# Side-chain swaps in a nanobody against a lactose-specific IIA component

The target is the lactose-specific IIA component of the PTS system from Bacillota.

Target sequence: MTKEDVQMLAFQMISLAGNAMDCFYNSLLEKQQGNQQQSDELFEEGEKNLNECHQIQTNLIQEETRGGELPYSLIMTHAQDHFTNALNWKMMVKLLMNDKT

Starting nanobody, numbered sequentially rather than by an antibody scheme: QVQLQESGGGLVQPGGSLRLSCAASGYTSAYQPMSWVRQAPGEGREWVSYIFSYYGITYYADSVKGRFTIARDNVKNTLYLLMDSLKSDDTAVYYCARYRFFVRNPADLSPYDVWGQGTQVTVSS

A model of the two together, with the target as the first chain:
Amino acid sequence: MTKEDVQMLAFQMISLAGNAMDCFYNSLLEKQQGNQQQSDELFEEGEKNLNECHQIQTNLIQEETRGGELPYSLIMTHAQDHFTNALNWKMMVKLLMNDKT
Amino acid sequence: QVQLQESGGGLVQPGGSLRLSCAASGYTSAYQPMSWVRQAPGEGREWVSYIFSYYGITYYADSVKGRFTIARDNVKNTLYLLMDSLKSDDTAVYYCARYRFFVRNPADLSPYDVWGQGTQVTVSS
């Protein structure tokens, strides 16, 4: 893969993961306002975007493990941070939405 | 849930300038790119400009480079197109559109998931 190819995939990952984080955050806000249907729709949209981001990461890991060269890109490092943050937001929001007091 | 509404079109002389606005209602994200797309009478839609505002990445069609400027105000949820040095060939209905995620080829219009109603720009000679 070229460095430009890695950078374009990184922008795509940032876009998907960033939007997933926003979806999970706003899903929680809608639930707190009593808007359960909107909350569920946002959470589902977040999951769709996160799964697509995960697929890009999985494909990159498979390329590396087959001995492919992945040029270093700081943008890709930043994309991995976005993906991890989106996973954490998903887990946190799921826990908070299932909290029974 | 997201709705886009364009404004700022009108009649202008060749060489003139216009600023188009696209107001977004509902949920929007800086992580979702936006574009301006135009349609001249009797023609298909032509991509004009694209912005991924999270990184400030902008692209322009060759026909508008150096004349048009795309900008996005994420606080106001508003997309802008500043059009300078307008030509009769710029006469079209201008739409704003949103895509779910960053794409390498914004000129492929099939992935855009939300479209505005359009605003008419007429450059009369």
């Amino acid at each position: 893969m070229t460095k430009e190819d890695v950078q374009m995939l990184a922008f795509q990952m940032i876009s998907l993961a960033g939007n997933a984080m926003d979806c999970f955050y706003n899903s929680l806000l809608e639930k707190q306002q009593g808007n359960q249907q909107q909350s569920d729709e946002l959470f589902e949209e977040g999951e769709k975007n996160l799964n697509e981001c995960h697929q890009i990461q999985t494909n990159l890991i498979q390329e590396e493990t087959r001995g492919g060269e992945l040029p270093y890109s700081l943008i890709m490092t930043h994309a991995q941070d976005h993906f991890t943050n989106a996973l954490n937001w998903k887990m946190m929001v799921k826990l908070l939405m299932n909290d029974k007091t | 849930q997201v709705q886009l509404q364009e404004s700022g079109g009108g009649l202008v002389q060749p060489g003139g300038s216009l600023r188009l606005s696209c107001a977004a209602s509902g949920y929007t994200s800086a992580y979702q790119p936006m574009s301006w797309v135009r349609q001249a009478p009797g023609e298909g839609r032509e991509w004009v400009s694209y912005i991924f505002s999270y990184y400030g990445i902008t692209y322009y069609a060759d026909s508008v480079k150096g004349r048009f400027t795309i900008a996005r105000d994420n606080v106001k949820n508003t997309l802008y197109l500043l059009m300078d040095s307008l030509k009769s060939d710029d006469t079209a209905v201008y739409y704003c559109a949103r895509y779910r995620f960053f794409v390498r080829n914004p000129a492929d219009l099939s992935p855009y998931d939300v479209w505005g109603q359009g605003t008419q720009v007429t450059v009369s000679s």

All structures and binding effects described here are computed predictions, not measurements.

1. The first mutant carries S53->Q in the binder's CDR2, where the serine makes no lasting contact with the target. The predicted effect on binding is about nil, and the starting sequence remains the best design so far. The glutamine finds no steady partner either, which probably explains why a longer polar side chain matters so little here.

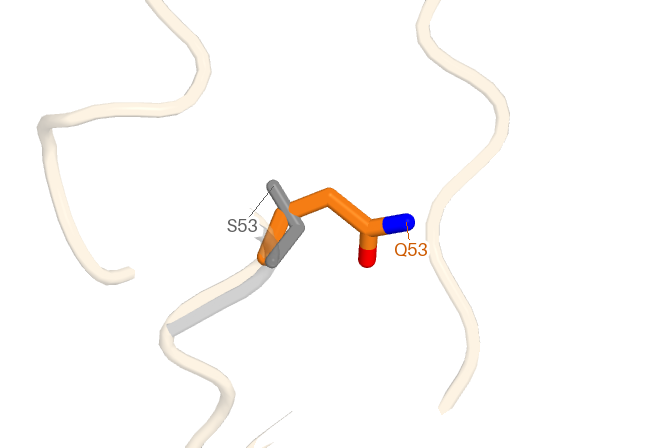
S53->Q, with the old side chain gray and the new one orange; target residues, blue in the close-ups, are here too distant to be drawn. Only one of the repeated predictions is pictured each time, with dashes for its possible hydrogen bonds; a bond that most other predictions lack is treated as absent in the text.

2. This mutant pairs Y31->K in CDR1 with F101->H in CDR3. The tyrosine lies against target I14, S15, G18, N19, D22 and H82, hydrogen-bonding to H82 and, through its backbone, to S15. The phenylalanine rests on target Q12 and L16. Under these swaps, predicted affinity moves sharply downward, and neither is kept. The mutant cannot be placed reliably on the target, so its contacts are unknown. Trading two aromatic surfaces for more polar groups plausibly costs packing, but the loss cannot be divided between them.

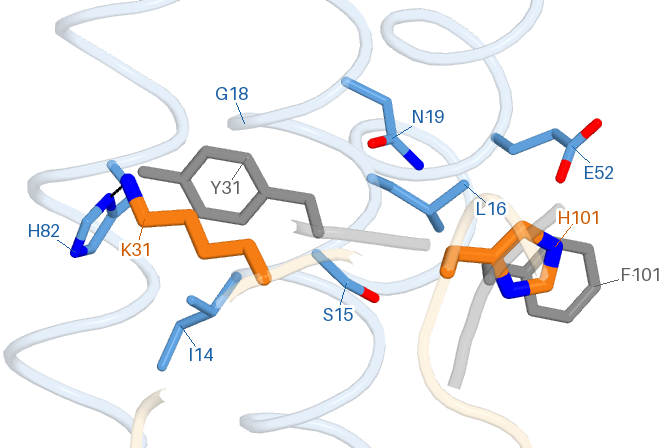
Y31->K and F101->H, with target I14, S15, L16, G18, N19, E52 and H82.

3. The swap S29->K replaces a CDR1 serine that hydrogen-bonds to target D22. Computed affinity after the swap is greatly reduced, so the serine stays. No dependable bound arrangement emerges. A lysine might seem a natural partner for an aspartate, but its charge sits at the end of a long chain, and it may not fit where a short hydroxyl group already reaches.

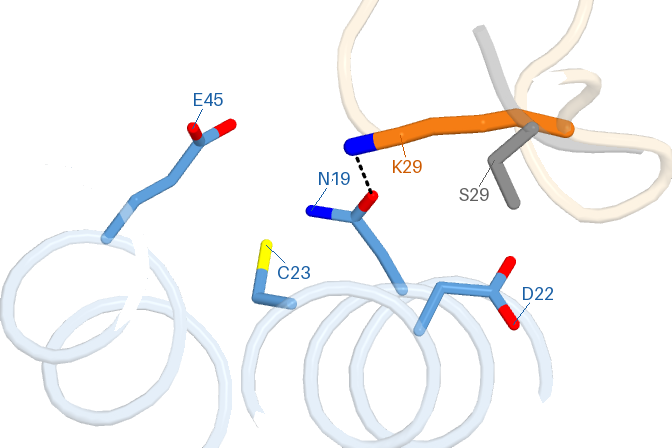
S29->K, with target N19, D22, C23 and E45.

4. Two CDR2 swaps come together, F52->L and Y54->A. Binder F52 touches target S15, while binder Y54 leans on target I14 and hydrogen-bonds to H78 and H82. As modeled, the pair appears to impair binding severely, and it is set aside. The complex is too uncertain for contacts to be read. Alanine can supply neither the ring nor the hydroxyl of tyrosine, which is one likely cost, although the leucine may contribute as well.

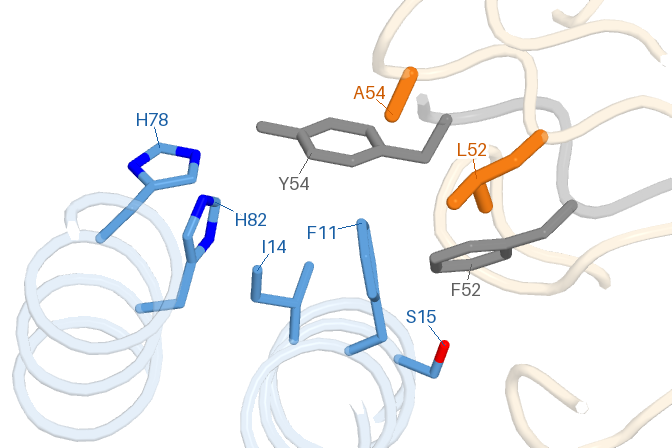
F52->L and Y54->A, with target F11, I14, S15, H78 and H82.

5. The swap R100->E reverses a charge in CDR3. The arginine forms a salt bridge with target E52 and a hydrogen bond with N49, but also lies against the like-charged K48. The variant is predicted to bind worse and is dropped. The glutamate pairs with target K48 while sitting close to the negative E52, and the bond to N49 is gone. On this patch of mixed charge, reversal seems to exchange one repulsion for another while giving up a hydrogen bond.

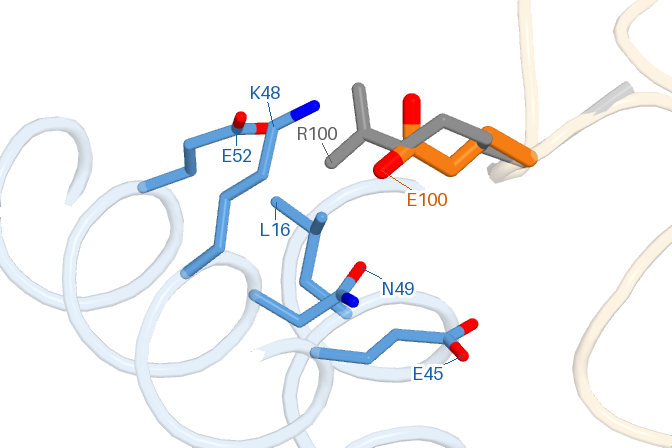
R100->E, with target L16, E45, K48, N49 and E52.

6. In CDR2, Y55->L replaces a tyrosine that contacts target F11 and I14 and hydrogen-bonds to H78. Incorporating the leucine is expected to boost affinity greatly, and this mutant becomes the best design so far. Binder L55 retains only the contact with target F11, so the contacts alone do not explain the gain. Perhaps a compact nonpolar side chain fits against that phenyl ring more easily than a bulky one with a hydroxyl to accommodate.

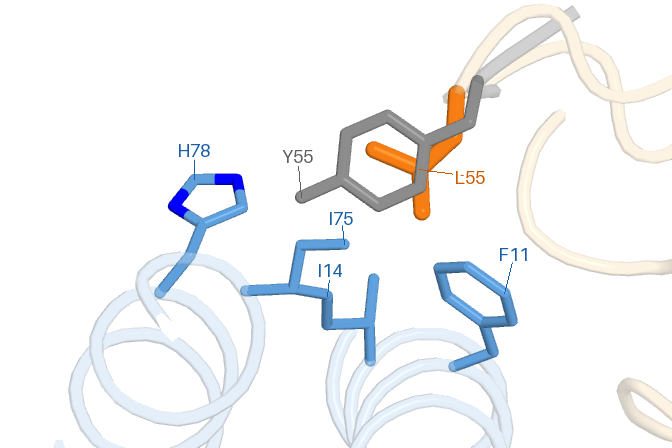
Y55->L, with target F11, I14, I75 and H78.

7. Next, A30->I in CDR1 is combined with S53->Q in CDR2. Neither original residue touches the target consistently. The predicted effect on binding is favorable, and both swaps join L55 in the best design so far. Binder I30 only grazes target D22, and binder Q53 still has no steady partner, so the contacts offer little explanation. The earlier neutrality of S53->Q hints at a role for the isoleucine, but that comparison has a different background and does not settle the matter.

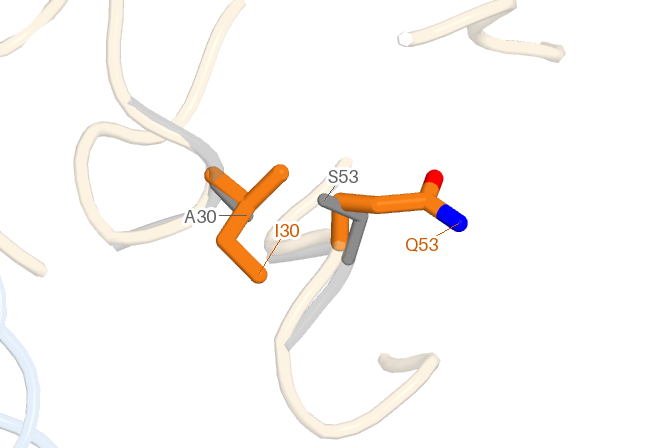
A30->I and S53->Q, with no target residue near enough to be drawn.

8. The swap Y112->I alters a CDR3 residue that has no stable contact with the target. Under this swap, computed affinity moves upward, and I112 is carried forward with I30, Q53 and L55. The isoleucine does not engage the target either. An indirect effect on the shape of the loop is conceivable, but the contacts do not account for the result.

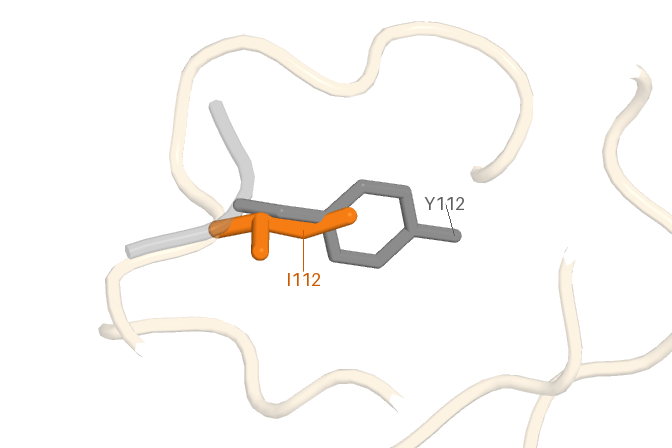
Y112->I, with no target residue within drawing range.

9. This mutant carries Y31->S alone. The CDR1 tyrosine covers the target helix from I14 to D22 and reaches across to hydrogen-bond with H82. Predicted affinity after the swap is much reduced, and the tyrosine is retained. Serine keeps the backbone bond to target S15 and still touches S15, G18 and N19, but loses I14, D22 and H82. Nearby, binder Y27 loses its hydrogen bonds to the backbone of target N19 and C23. Because glycine has no side chain, target G18 probably leaves a hollow that a ring can fill and a serine cannot.

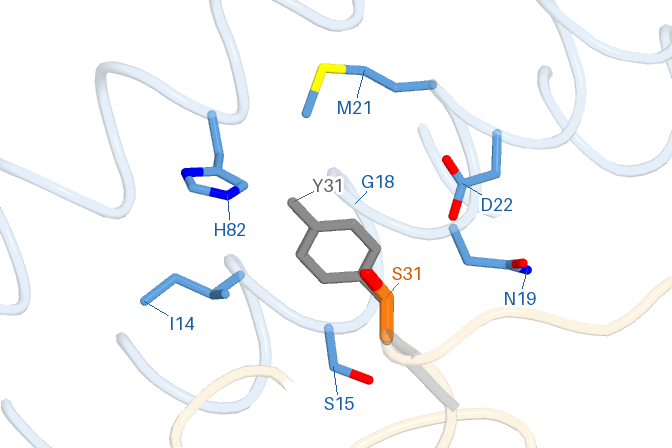
Y31->S, with target I14, S15, G18, N19, M21, D22 and H82.

10. In CDR3, F102->M replaces a ring that nestles against target M8, F11 and Q12 while its backbone hydrogen-bonds to S15. The modeled swap appears to impair binding and is not adopted. Methionine preserves the backbone bond and the contacts with target M8 and F11, but both it and binder F101 lose touch with target Q12. A flexible nonpolar chain seems to be only a partial substitute for a broad, rigid ring.

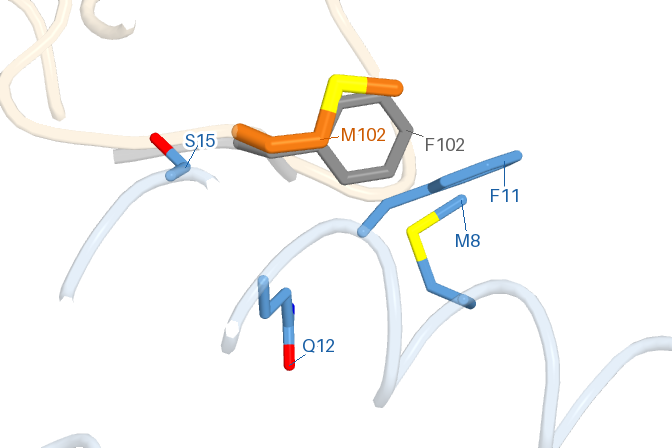
F102->M, with target M8, F11, Q12 and S15.

11. The swap F102->H puts a different ring in place of the same phenylalanine, which contacts target M8, F11 and Q12. This variant is predicted to bind far worse and is discarded. Histidine holds only target F11 and the backbone bond to S15. In CDR1, binder Y27 loses its bonds to the backbone of target N19 and C23, and binder Y31 loses contact with N19. Aromatic character alone is apparently insufficient, perhaps because the smaller, polar ring suits this largely nonpolar patch poorly.

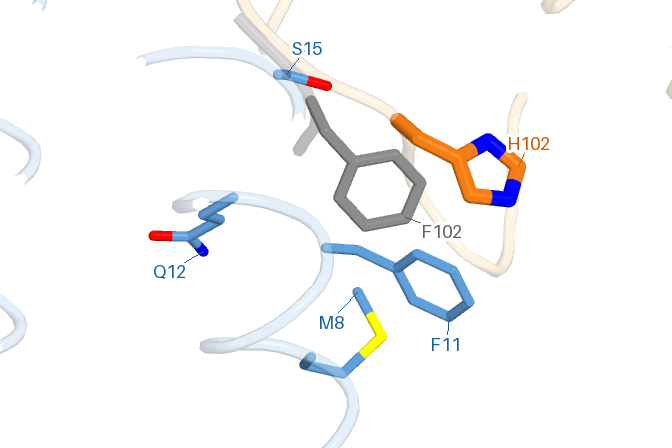
F102->H, with target M8, F11, Q12 and S15.

12. Adjacent CDR1 residues change in I30->Q and Y31->W. The isoleucine brushes target D22, and the tyrosine spreads over the surface around target G18 while hydrogen-bonding to H82. Incorporating both swaps is expected to reduce affinity, so the best design so far stands. Binder Q30 makes no steady contact. Binder W31 keeps most of the tyrosine's packing and hydrogen-bonds to target D22 and the backbone of G18, but no longer to H82. Binder Y27 gives up its bonds to target N19 and C23 and gains one to D22. The larger ring may disturb the loop, though removal of the isoleucine could also be responsible.

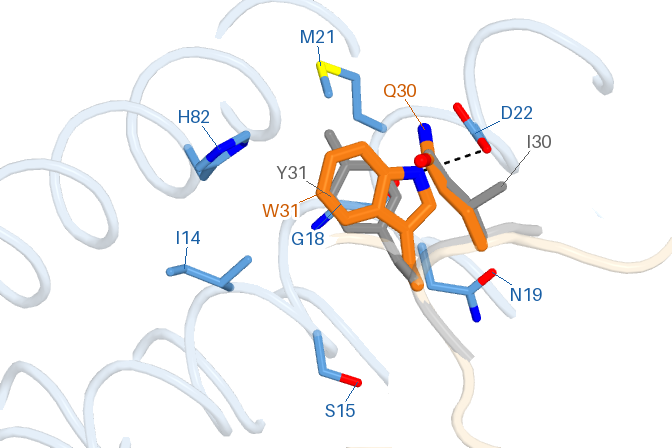
I30->Q and Y31->W, with target I14, S15, G18, N19, M21, D22 and H82.

13. With F102->N, a small amide replaces the CDR3 ring that lies on target M8, F11 and Q12. The computed effect on binding is strongly unfavorable, and phenylalanine stays. Like histidine, asparagine retains only target F11 and the backbone bond to S15. Binder Y27 again trades its bonds to target N19 and C23 for one to D22. Taken together, the swaps at this position suggest a need for nonpolar bulk: methionine still reaches target M8 and costs less than either polar residue.

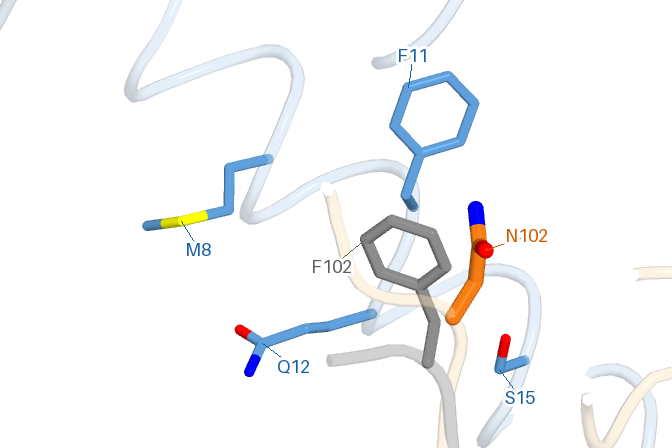
F102->N, with target M8, F11, Q12 and S15.

14. This mutant combines F52->T in CDR2 with F101->L in CDR3. The first phenylalanine meets target S15, and the second meets Q12 and L16. Under the two swaps, predicted affinity falls steeply, and both rings are kept. No trustworthy structure of the complex is obtained. Both replacements are smaller and may leave gaps along the target helix, but their separate effects are unknown.

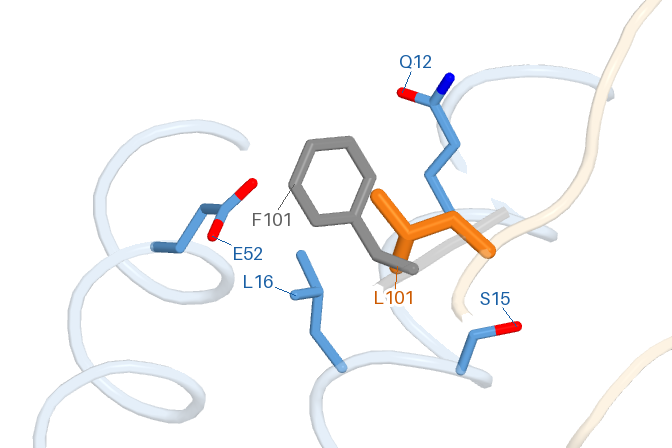
F101->L, with target Q12, S15, L16 and E52.

15. Here Y31->I and F102->L exchange two rings for branched aliphatic side chains. Binder Y31 spans target I14 to D22 and bonds to H82, and binder F102 covers target M8, F11 and Q12. Modeled affinity after these swaps is greatly reduced, and neither is carried forward. The mutant's position on the target is too doubtful to assign contacts. The result fits the idea that ring shape matters as well as nonpolar character, without showing which position suffers more.

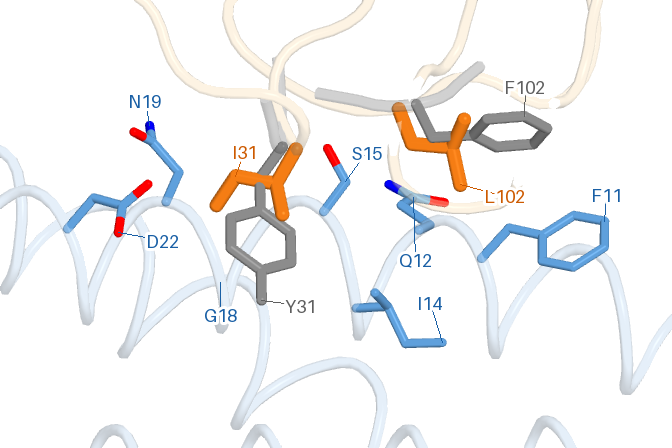
Y31->I and F102->L laid onto the earlier design's pose, with target F11, Q12, I14, S15, G18, N19 and D22.

16. The single swap F52->I changes the CDR2 phenylalanine that touches target S15. In the model it appears to impair binding, so F52 remains. The isoleucine makes no lasting contact. Binder Y54 also loses its hydrogen bonds to target H78 and H82, instead touching S15 and bonding to the backbone of F11. The phenylalanine therefore seems to do more than its own modest contact suggests, helping to orient a neighbor toward the histidines.

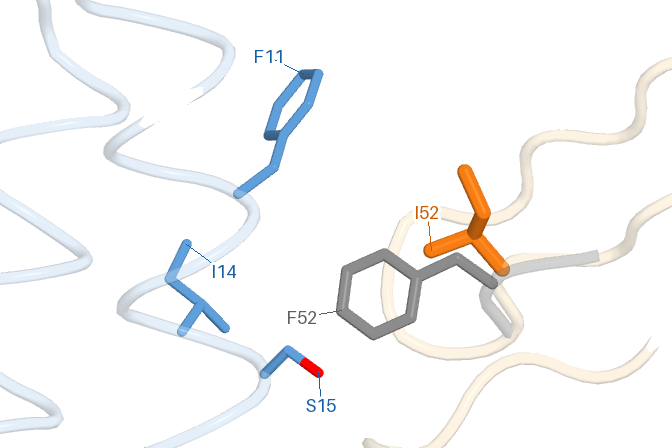
F52->I, with target F11, I14 and S15.

17. The swap I57->L replaces a CDR2 isoleucine that rests against target F11. The variant shows no real predicted gain or loss, and the best design so far keeps its isoleucine. Leucine touches the same target ring, which suggests that this contact tolerates a change of branching when size and nonpolar character are preserved.

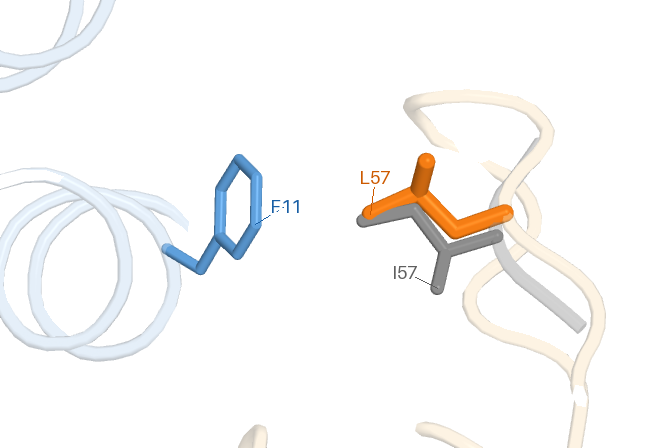
I57->L, with target F11.

18. This mutant joins S29->Y in CDR1 with Y54->R in CDR2. The serine touches and hydrogen-bonds to target D22. The tyrosine lies against target I14, H78 and H82 and bonds to both histidines. Incorporating the pair is predicted to reduce affinity, and it is not kept. Binder Y29 touches target D22 without a hydrogen bond, whereas binder R54 bonds to both histidines without the former packing. Binder Y27 gains a bond to target E30 but loses its bonds to N19 and its contact with D22. Each replacement performs only part of the original job, and either could underlie the decline.

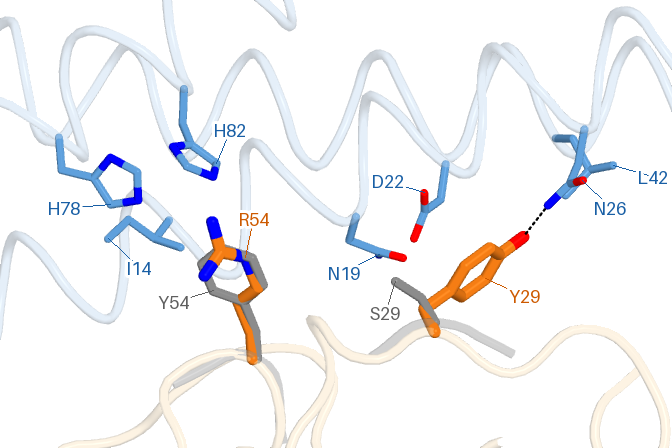
S29->Y and Y54->R, with target I14, N19, D22, N26, L42, H78 and H82.

The best design overall carries A30->I, S53->Q, Y55->L and Y112->I. It is predicted to bind far better than the starting nanobody, and its interface is modeled with confidence.

Final sequence: QVQLQESGGGLVQPGGSLRLSCAASGYTSIYQPMSWVRQAPGEGREWVSYIFQYLGITYYADSVKGRFTIARDNVKNTLYLLMDSLKSDDTAVYYCARYRFFVRNPADLSPIDVWGQGTQVTVSS

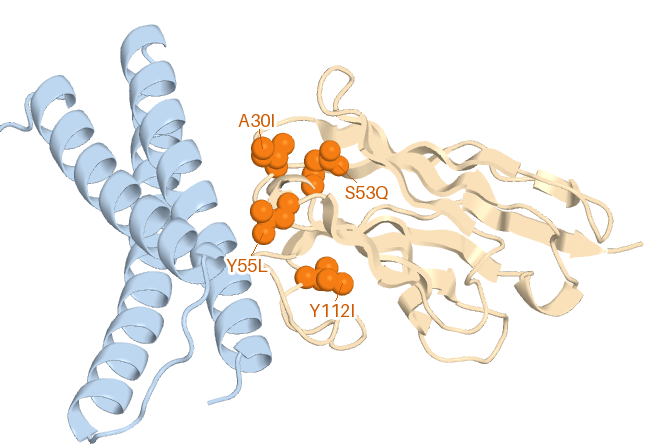
The whole final complex, with the target pale blue, the binder pale orange and the side chains that differ from the start shown as orange spheres.

Against this target, the predictions favor aromatic side chains laid along the helix that runs through M8, F11, S15 and G18. The clearest cases are binder Y31, which covers target G18 and reaches H82, and binder F102, which covers target M8, F11 and Q12. Both also hydrogen-bond to target S15 through their backbones. Binder F52 is favored too, apparently because it helps Y54 meet target H78 and H82. The rings of binder Y54 and F101 look worth keeping, although the evidence for them comes only from paired swaps.

Around these rings, the predictions favor a small hydrogen-bonding residue at binder position 29, facing target D22, and arginine over glutamate at position 100, which in the final design forms salt bridges with target E45 and E52. Binder Y27, bonded to target N19 and C23, and binder R104, paired with target E4 and D5, extend the interface but are not varied. Beside target F11, aliphatic side chains do well: leucine is strongly preferred to tyrosine at binder position 55, and either isoleucine or leucine serves at 57. Binder I112 and the combination of I30 with Q53 are also favored, for reasons the contacts do not reveal.

The predictions argue against shrinking the binder's rings at positions 31, 52 and 102, placing a polar side chain at 102, introducing lysine at 29, or reversing the charge at 100.